How could a nanobody cover a surface that mixed oily side chains with acidic ones and exposed backbone? That was the problem posed by this site on a DUF6504 domain-containing protein from Chloroflexota, where water had to be displaced without leaving polar groups unpartnered.

The target sequence was: MSRFYAAGEKIAVETDEAQHPMSYIWQLQHYDVENIADHWRIDEDWWQQRLWRDYFKLTTTSGYLVLIYHDLVADNWYLQRVYD

The starting nanobody was: QVQLQESGGGLVQAGGSLRLSCAASGNNFSNYAFGWYRQAPGKERELVASISTRGLTEYADSVKGRFTISRDNAKNTVYLQMNSLKPEDTAVYYCAAILHRKGVPLNLRPEGMDYWGQGTQVTVSS

A model of the two together, with the target as the first chain:
């Protein structure tokens, strides 16, 4: 069973020089990223409200697999899914 | 172990600014995450801002855009710059620390912190 957050929950994210996530804070807990399992970008802009996101499927050092994304329009990060 | 001492509190008029300092003594400053917490009369202690070992910050919604946490590893000091102060910011402000450990999420709620300062009073008059 996974926890899915359709609108995403806003998180604070630390990135490396390549803009890859290294750690994040969610629900007042700090998590270290272990591995980025998958990374893709979406970019849809013909409607004048650009949807521009960098998605990262990643594992944490505490054993979670999560899906987070960087909203490149607003420059905010969101947690969208925690996989079980 | 680390010992923490806050300073910089006081009385300030609404709209004003204060800078709090938290001097840490002891070993391993760079391996601690820090937070500023506050407690108003009759309320529970709450997180105001936190900063990780590598500088990742988080803020309570009520202070976002007005307060800035920072750390200076060379001076073993954590700061809270408080701008645009409101009467609702009136509280005792505490500095707290937790040693960073891999493999376990760090609990940033008050009950997750290992070391506490004695607190400094901030009073914002209207």
């Amino acid at each position: 069973m996974s926890r899915f957050y359709a609108a995403g929950e806003k998180i604070a994210v630390e990135t490396d020089e390549a803009q890859h996530p290294m750690s994040y804070i969610w629900q007042l807990q700090h998590y270290d990223v272990e591995n980025i399992a998958d990374h893709w970008r979406i970019d849809e802009d013909w409607w004048q409200q650009r949807l521009w996101r960098d998605y990262f499927k990643l594992t944490t050092t505490s054993g979670y697999l999560v899906l987070i994304y960087h909203d490149l329009v607003a420059d905010n990060w969101y947690l969208q899914r925690v996989y079980d | 172990q680390v010992q923490l001492q806050e300073s910089g509190g006081g009385l300030v008029q609404a709209g004003g600014s204060l800078r709090l300092s938290c001097a840490a003594s002891g070993n391993n400053f760079s391996n601690y995450a820090f937070g500023w917490y506050r407690q108003a009369p009759g309320k529970e202690r709450e997180l105001v801002a936190s900063i990780s070992t590598r500088g990742l910050t988080e803020y309570a919604d009520s202070v976002k855009g007005r307060f800035t946490i920072s750390r200076d590893n060379a001076k073993n000091t954590v700061y809270l710059q408080m701008n645009s102060l409101k009467p609702e910011d009136t509280a005792v402000y505490y500095c707290a620390a937790i040693l960073h450990r891999k493999g376990v999420p760090l609990n940033l709620r008050p009950e997750g912190m290992d070391y506490w300062g004695q607190g400094t009073q901030v009073t914002v008059s209207s």

Residues were numbered sequentially along each chain, not by an antibody scheme. All structures and outcomes were computed predictions, untested by experiment.

## Phenylalanine at 108

We began in the binder's CDR3, with leucine 108 to phenylalanine. The leucine packed against the target's Ile25 and Leu28 and shared a backbone hydrogen bond with the latter. Set against the running best, still the starting design, this variant's predicted binding was far inferior. No reliable pose emerged; perhaps the rigid ring fitted poorly.

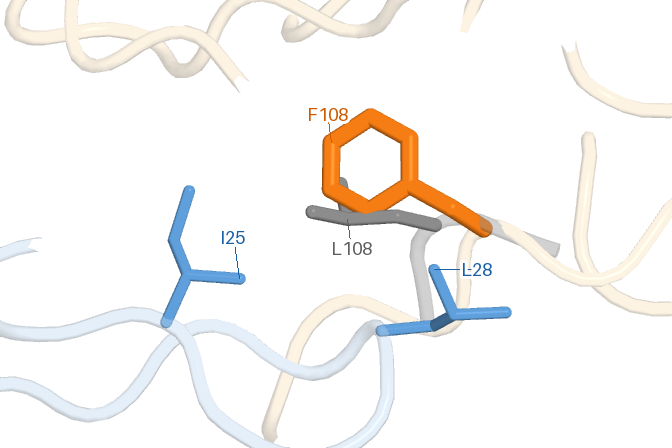
Leucine 108 to phenylalanine near target Ile25 and Leu28, with the old side chain gray, the new orange and the target's residues blue. The close-ups each come from a single predicted structure, whose polar contacts are dashed; only those that persist from model to model count as bonds in the text.

## Proline at 58

In CDR2, glutamate 58 to proline replaced a residue resting on the target's Ile25. This variant seemed, in the prediction, to bind far less strongly than the running best. Proline touched target Ser23, Tyr24, Ile25 and His30, but binder Arg54 stopped packing on target Glu14, and binder Leu56 left target Val13. Proline's constrained backbone may have displaced those neighbours.

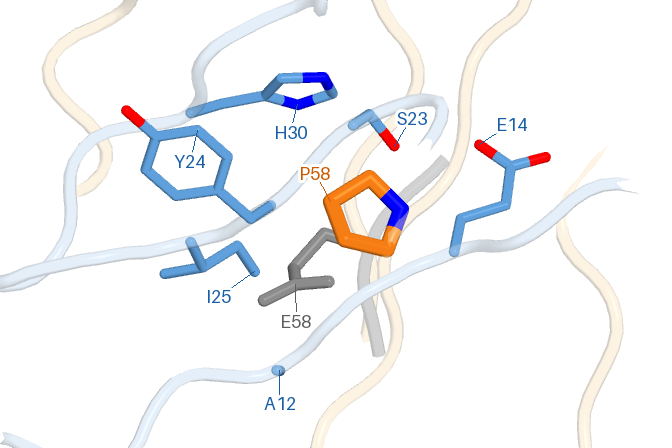
Glutamate 58 to proline near target Ala12, Ile25 and His30, with the old binder overlaid on the new pose.

## Alanine at 56

Leucine 56 to alanine shortened a CDR2 side chain spanning the target's Ala12, Val13, Glu14, Tyr24 and Ile25. Think of it as a large predicted downgrade. The binder's placement became uncertain, probably because a methyl group could not cover that patch.

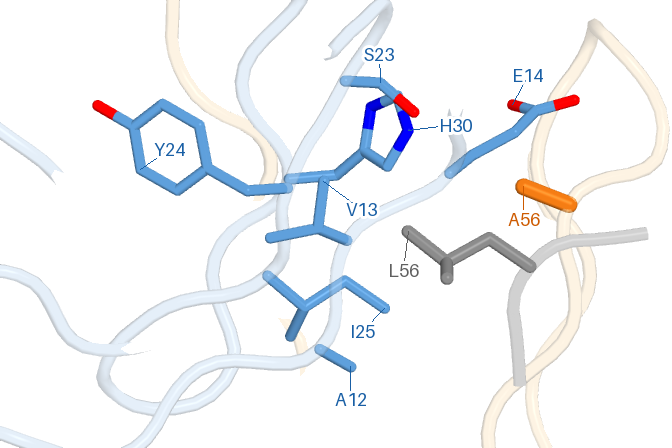
Leucine 56 to alanine beside target Ala12, Val13, Glu14 and Ile25.

## Positions 56 and 105

Leucine 56 to phenylalanine, on that same patch, came with proline 105 to valine, where proline touched the target's Gln29, Tyr31 and Ser62. Due to this pair, the modelled interaction was reinforced, and both were carried forward.

Phe56 kept the patch except target Tyr24, and Val105 gave up target Ser62. Binder Arg54 shifted its packing from target Glu14 to Met22, while binder Glu58 reached target Ala12. The ring may have covered the strand better, but neither substitution could be credited alone.

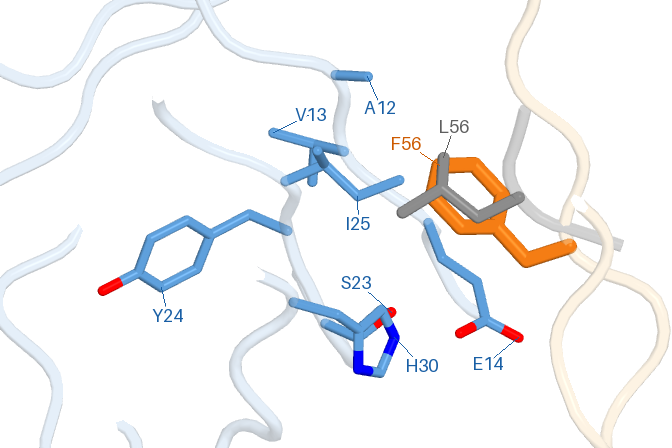
Leucine 56 to phenylalanine beside target Ala12, Val13, Glu14 and Ile25.

## Threonines at 103 and 107

Next came glycine 103 to threonine and asparagine 107 to threonine. The glycine grazed target Thr61 and Ser62; the asparagine packed against and hydrogen-bonded to target Gln29. Compared with the running best, predicted binding was far inferior. No dependable pose remained, possibly reflecting lost glycine flexibility, loss of the amide, or both.

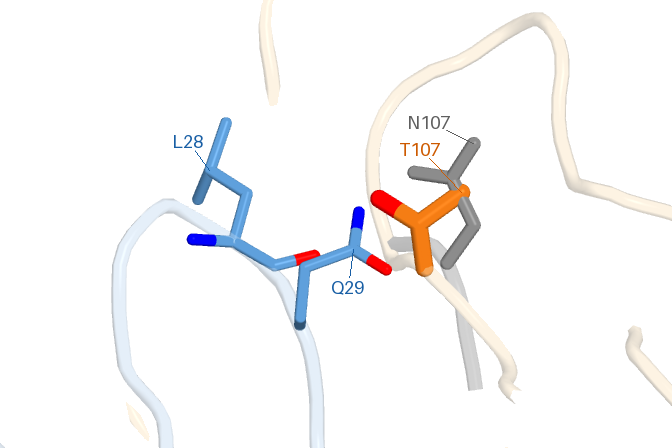
Asparagine 107 to threonine near target Leu28 and Gln29, overlaid on the earlier pose.

## Valine at 108

Leucine 108 to valine removed a carbon from the side chain against target Ile25 and Leu28. It seemed to bind much less strongly than the running best in the model. With no convincing pose, we could only infer that valine was too short.

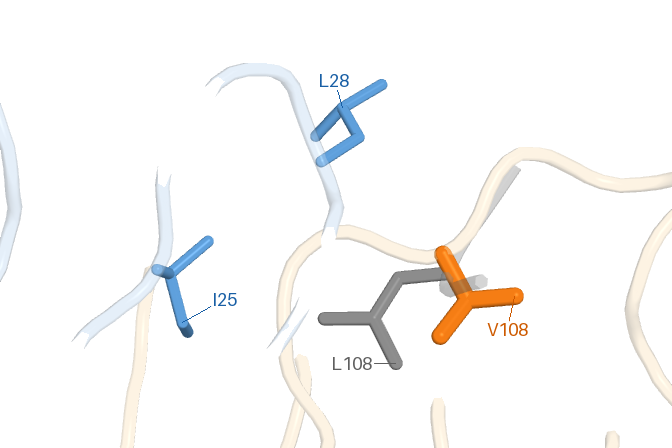
Leucine 108 to valine near target Ile25 and Leu28, overlaid on the earlier pose.

## Positions 105 and 108

Valine 105 to phenylalanine, facing target Gln29 and Tyr31, accompanied leucine 108 to alanine, facing target Ile25 and Leu28. Think of the pair as a severe downgrade to predicted binding. The complex could not be placed reliably. Shortening 108 might have sufficed, leaving the ring's effect unknown.

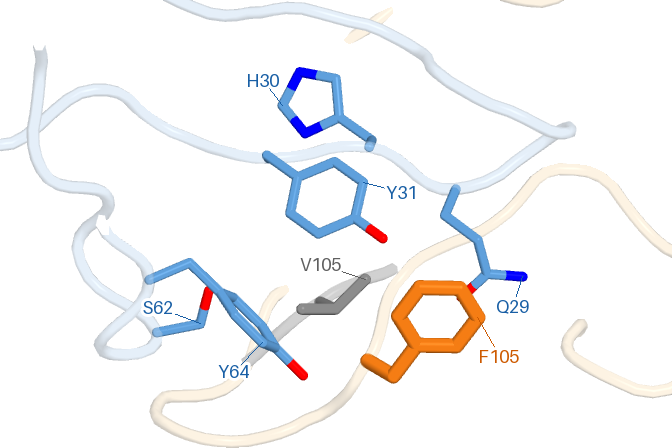
Valine 105 to phenylalanine near target Gln29 and Tyr31, overlaid on the earlier pose.

## Positions 106 and 108

Leucine 106 to phenylalanine came with leucine 108 to tryptophan. Leu106 packed on target His30 and paired with its backbone, while Leu108 did likewise with target Leu28 and also touched Ile25. Due to these substitutions, the computed interaction was badly undermined. No trustworthy pose appeared; either ring might have crowded the backbone pairing.

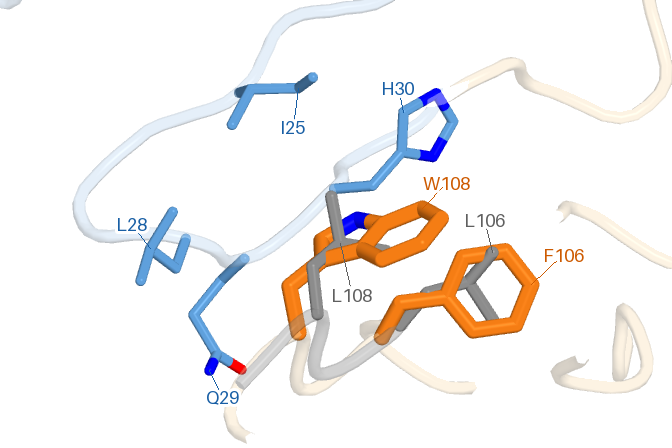
Leucine 106 to phenylalanine and leucine 108 to tryptophan near target Leu28 and His30, overlaid on the earlier pose.

## Proline at 108

Leucine 108 to proline altered both the side chain against target Ile25 and the backbone paired with target Leu28. Against the running best, predicted binding proved far inferior. The pose was unresolved. Proline is short and lacks a backbone NH, so packing and pairing may both have suffered.

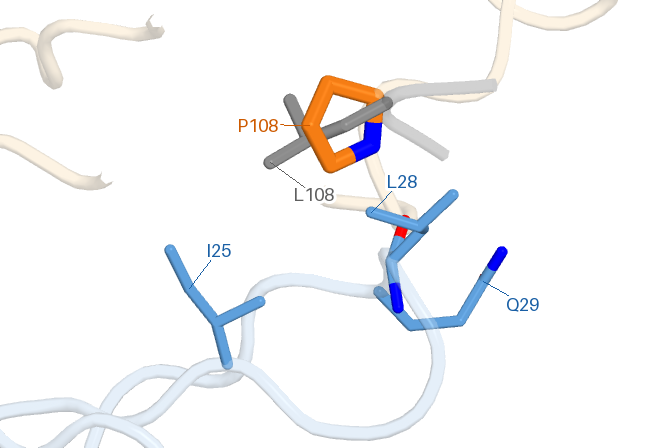
Leucine 108 to proline near target Ile25 and Leu28, overlaid on the earlier pose.

## Histidine at 50

Back in CDR2, serine 50 to histidine enlarged a residue that just brushed target Ile25. This variant seemed to have about the same predicted affinity as the running best, which stayed in place. Histidine also merely brushed Ile25, apparently adding nothing useful.

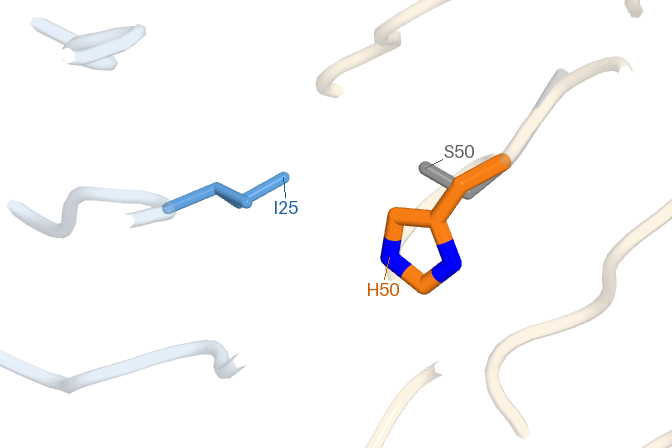
Serine 50 to histidine beside target Ile25.

## Arginine at 108

Leucine 108 to arginine put a charge where leucine met target Ile25 and Leu28. Think of this as a major predicted downgrade. No credible pose was found, plausibly because those hydrocarbon side chains could not compensate a charge stripped of water.

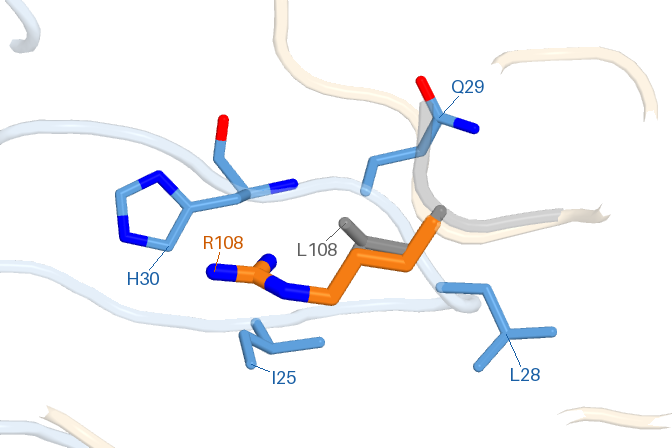
Leucine 108 to arginine near target Ile25 and Leu28, overlaid on the earlier pose.

## Tyrosine at 50

Serine 50 to tyrosine revisited the glancing contact with target Ile25. Due to this substitution, the predicted interaction was strengthened, and Tyr50 joined the running best. It packed on target Ile25 and His30 and hydrogen-bonded to His30, although binder Leu106 lost its packing there. A longer ring with a hydroxyl tip probably bridged a gap that serine and histidine could not.

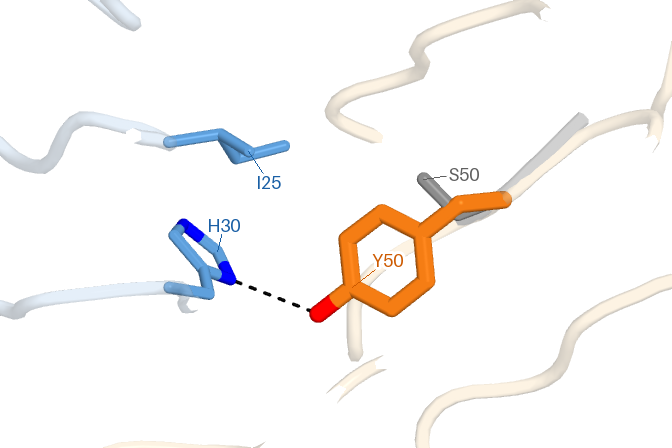
Serine 50 to tyrosine beside target Ile25 and His30.

## Positions 56 and 109

Phenylalanine 56 to isoleucine was combined with arginine 109 to phenylalanine. Phe56 covered target Ala12 through Glu14 and Ile25; Arg109 packed on target Leu28 and hydrogen-bonded to the backbone of target Gln27. Beside the running best, modelled binding was far inferior.

Ile56 and binder Leu108 both lost target Ile25, Phe109 kept only the packing, and binder Arg54 lost its salt bridge to target Asp32. Renewed contacts from binder Leu106 to target His30 and binder Asn107 to target Gln29 apparently could not compensate. Either substitution could have been responsible.

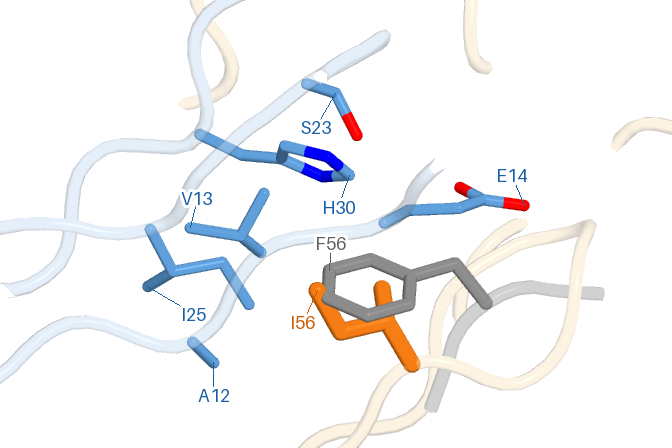
Phenylalanine 56 to isoleucine near target Ala12, Val13, Glu14 and Ile25.

## Tyrosine at 108

Leucine 108 to tyrosine brought a phenol to the contact with target Ile25 and Leu28. It seemed to bind less strongly than the running best, by prediction. Tyrosine kept the packing and backbone bond and added target Gln29, so the contacts did not explain the decline.

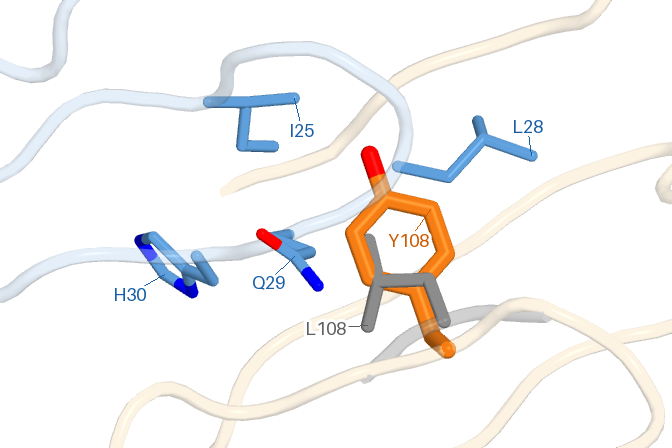
Leucine 108 to tyrosine near target Ile25, Leu28 and Gln29.

## Positions 50 and 54

Tyrosine 50 to glutamine came with arginine 54 to histidine. The tyrosine engaged target Ile25 and His30; the arginine formed salt bridges with target Glu14 and Asp32 and packed on Met22. Think of this pair as a steep downgrade in computed binding. The pose shifted, with Gln50 grazing target Asn35 and Ala37, and His54 on target Thr61 and Gly63. Losing the ring, the charge or both may have released CDR2.

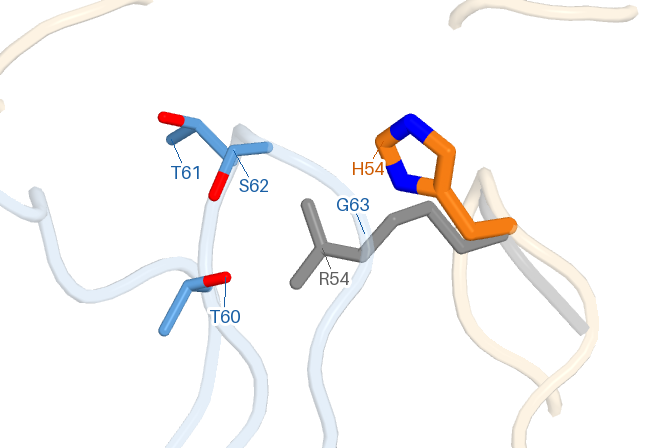
Arginine 54 to histidine near target Thr61 and Gly63, with the old binder overlaid on the new pose.

## Aspartate at 58

Glutamate 58 to aspartate shortened the acid lying against target Ala12 and Ile25. With this substitution, predicted binding was essentially undisturbed, and Glu58 was retained. Both contacts survived, though binder Arg54 left target Met22, suggesting that the extra length mattered little.

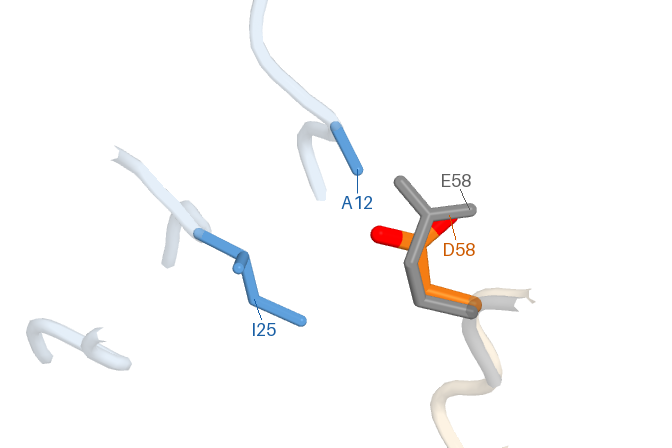
Glutamate 58 to aspartate beside target Ala12 and Ile25.

## Isoleucine at 108

Leucine 108 to isoleucine moved the branch in the side chain touching target Ile25 and Leu28. Set against the running best, its predicted binding was indistinguishable, and leucine stayed. Packing and backbone bond both persisted, presumably because isoleucine matched leucine's size and oiliness.

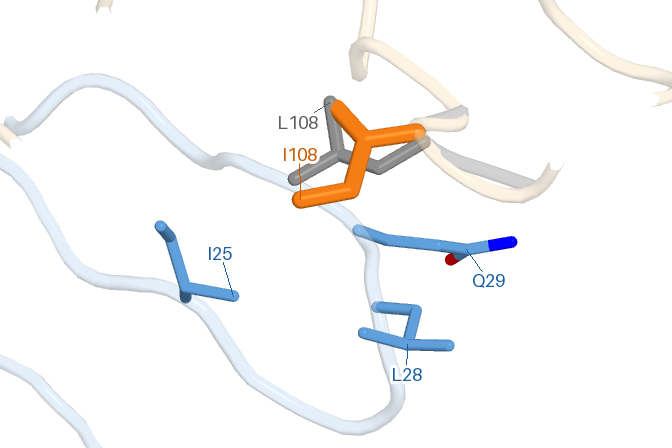
Leucine 108 to isoleucine beside target Ile25 and Leu28.

## What the target asked for

The overall best carried serine 50 to tyrosine, leucine 56 to phenylalanine and proline 105 to valine. It had a confidently modelled interface and was predicted to bind far better than the start.

Its sequence was: QVQLQESGGGLVQAGGSLRLSCAASGNNFSNYAFGWYRQAPGKERELVAYISTRGFTEYADSVKGRFTISRDNAKNTVYLQMNSLKPEDTAVYYCAAILHRKGVVLNLRPEGMDYWGQGTQVTVSS

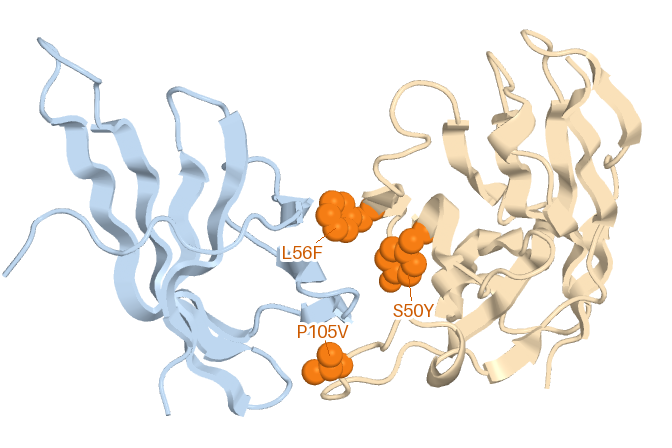
The final complex, with the target pale blue, the binder pale orange and side chains differing from the start as orange spheres.

The predictions favored hydrophobic cover around the target's Ile25: leucine or isoleucine at binder 108, a large nonpolar residue such as phenylalanine at 56, and tyrosine at 50, which also hydrogen-bonded to target His30. Either acid served at 58, and Val105 lay on target Gln29 and Tyr31.

The favored design also kept polar partners, whose separate contributions were not isolated. Binder Arg54 met target Glu14 and Asp32, binder His100 met Asp32, and binder Arg109 reached the backbone of target Gln27. Binder 106 and 108 paired with the backbone of target His30 and Leu28.

The predictions argued against shorter, aromatic or positively charged side chains at binder 108, proline there or at 58, and alanine at 56.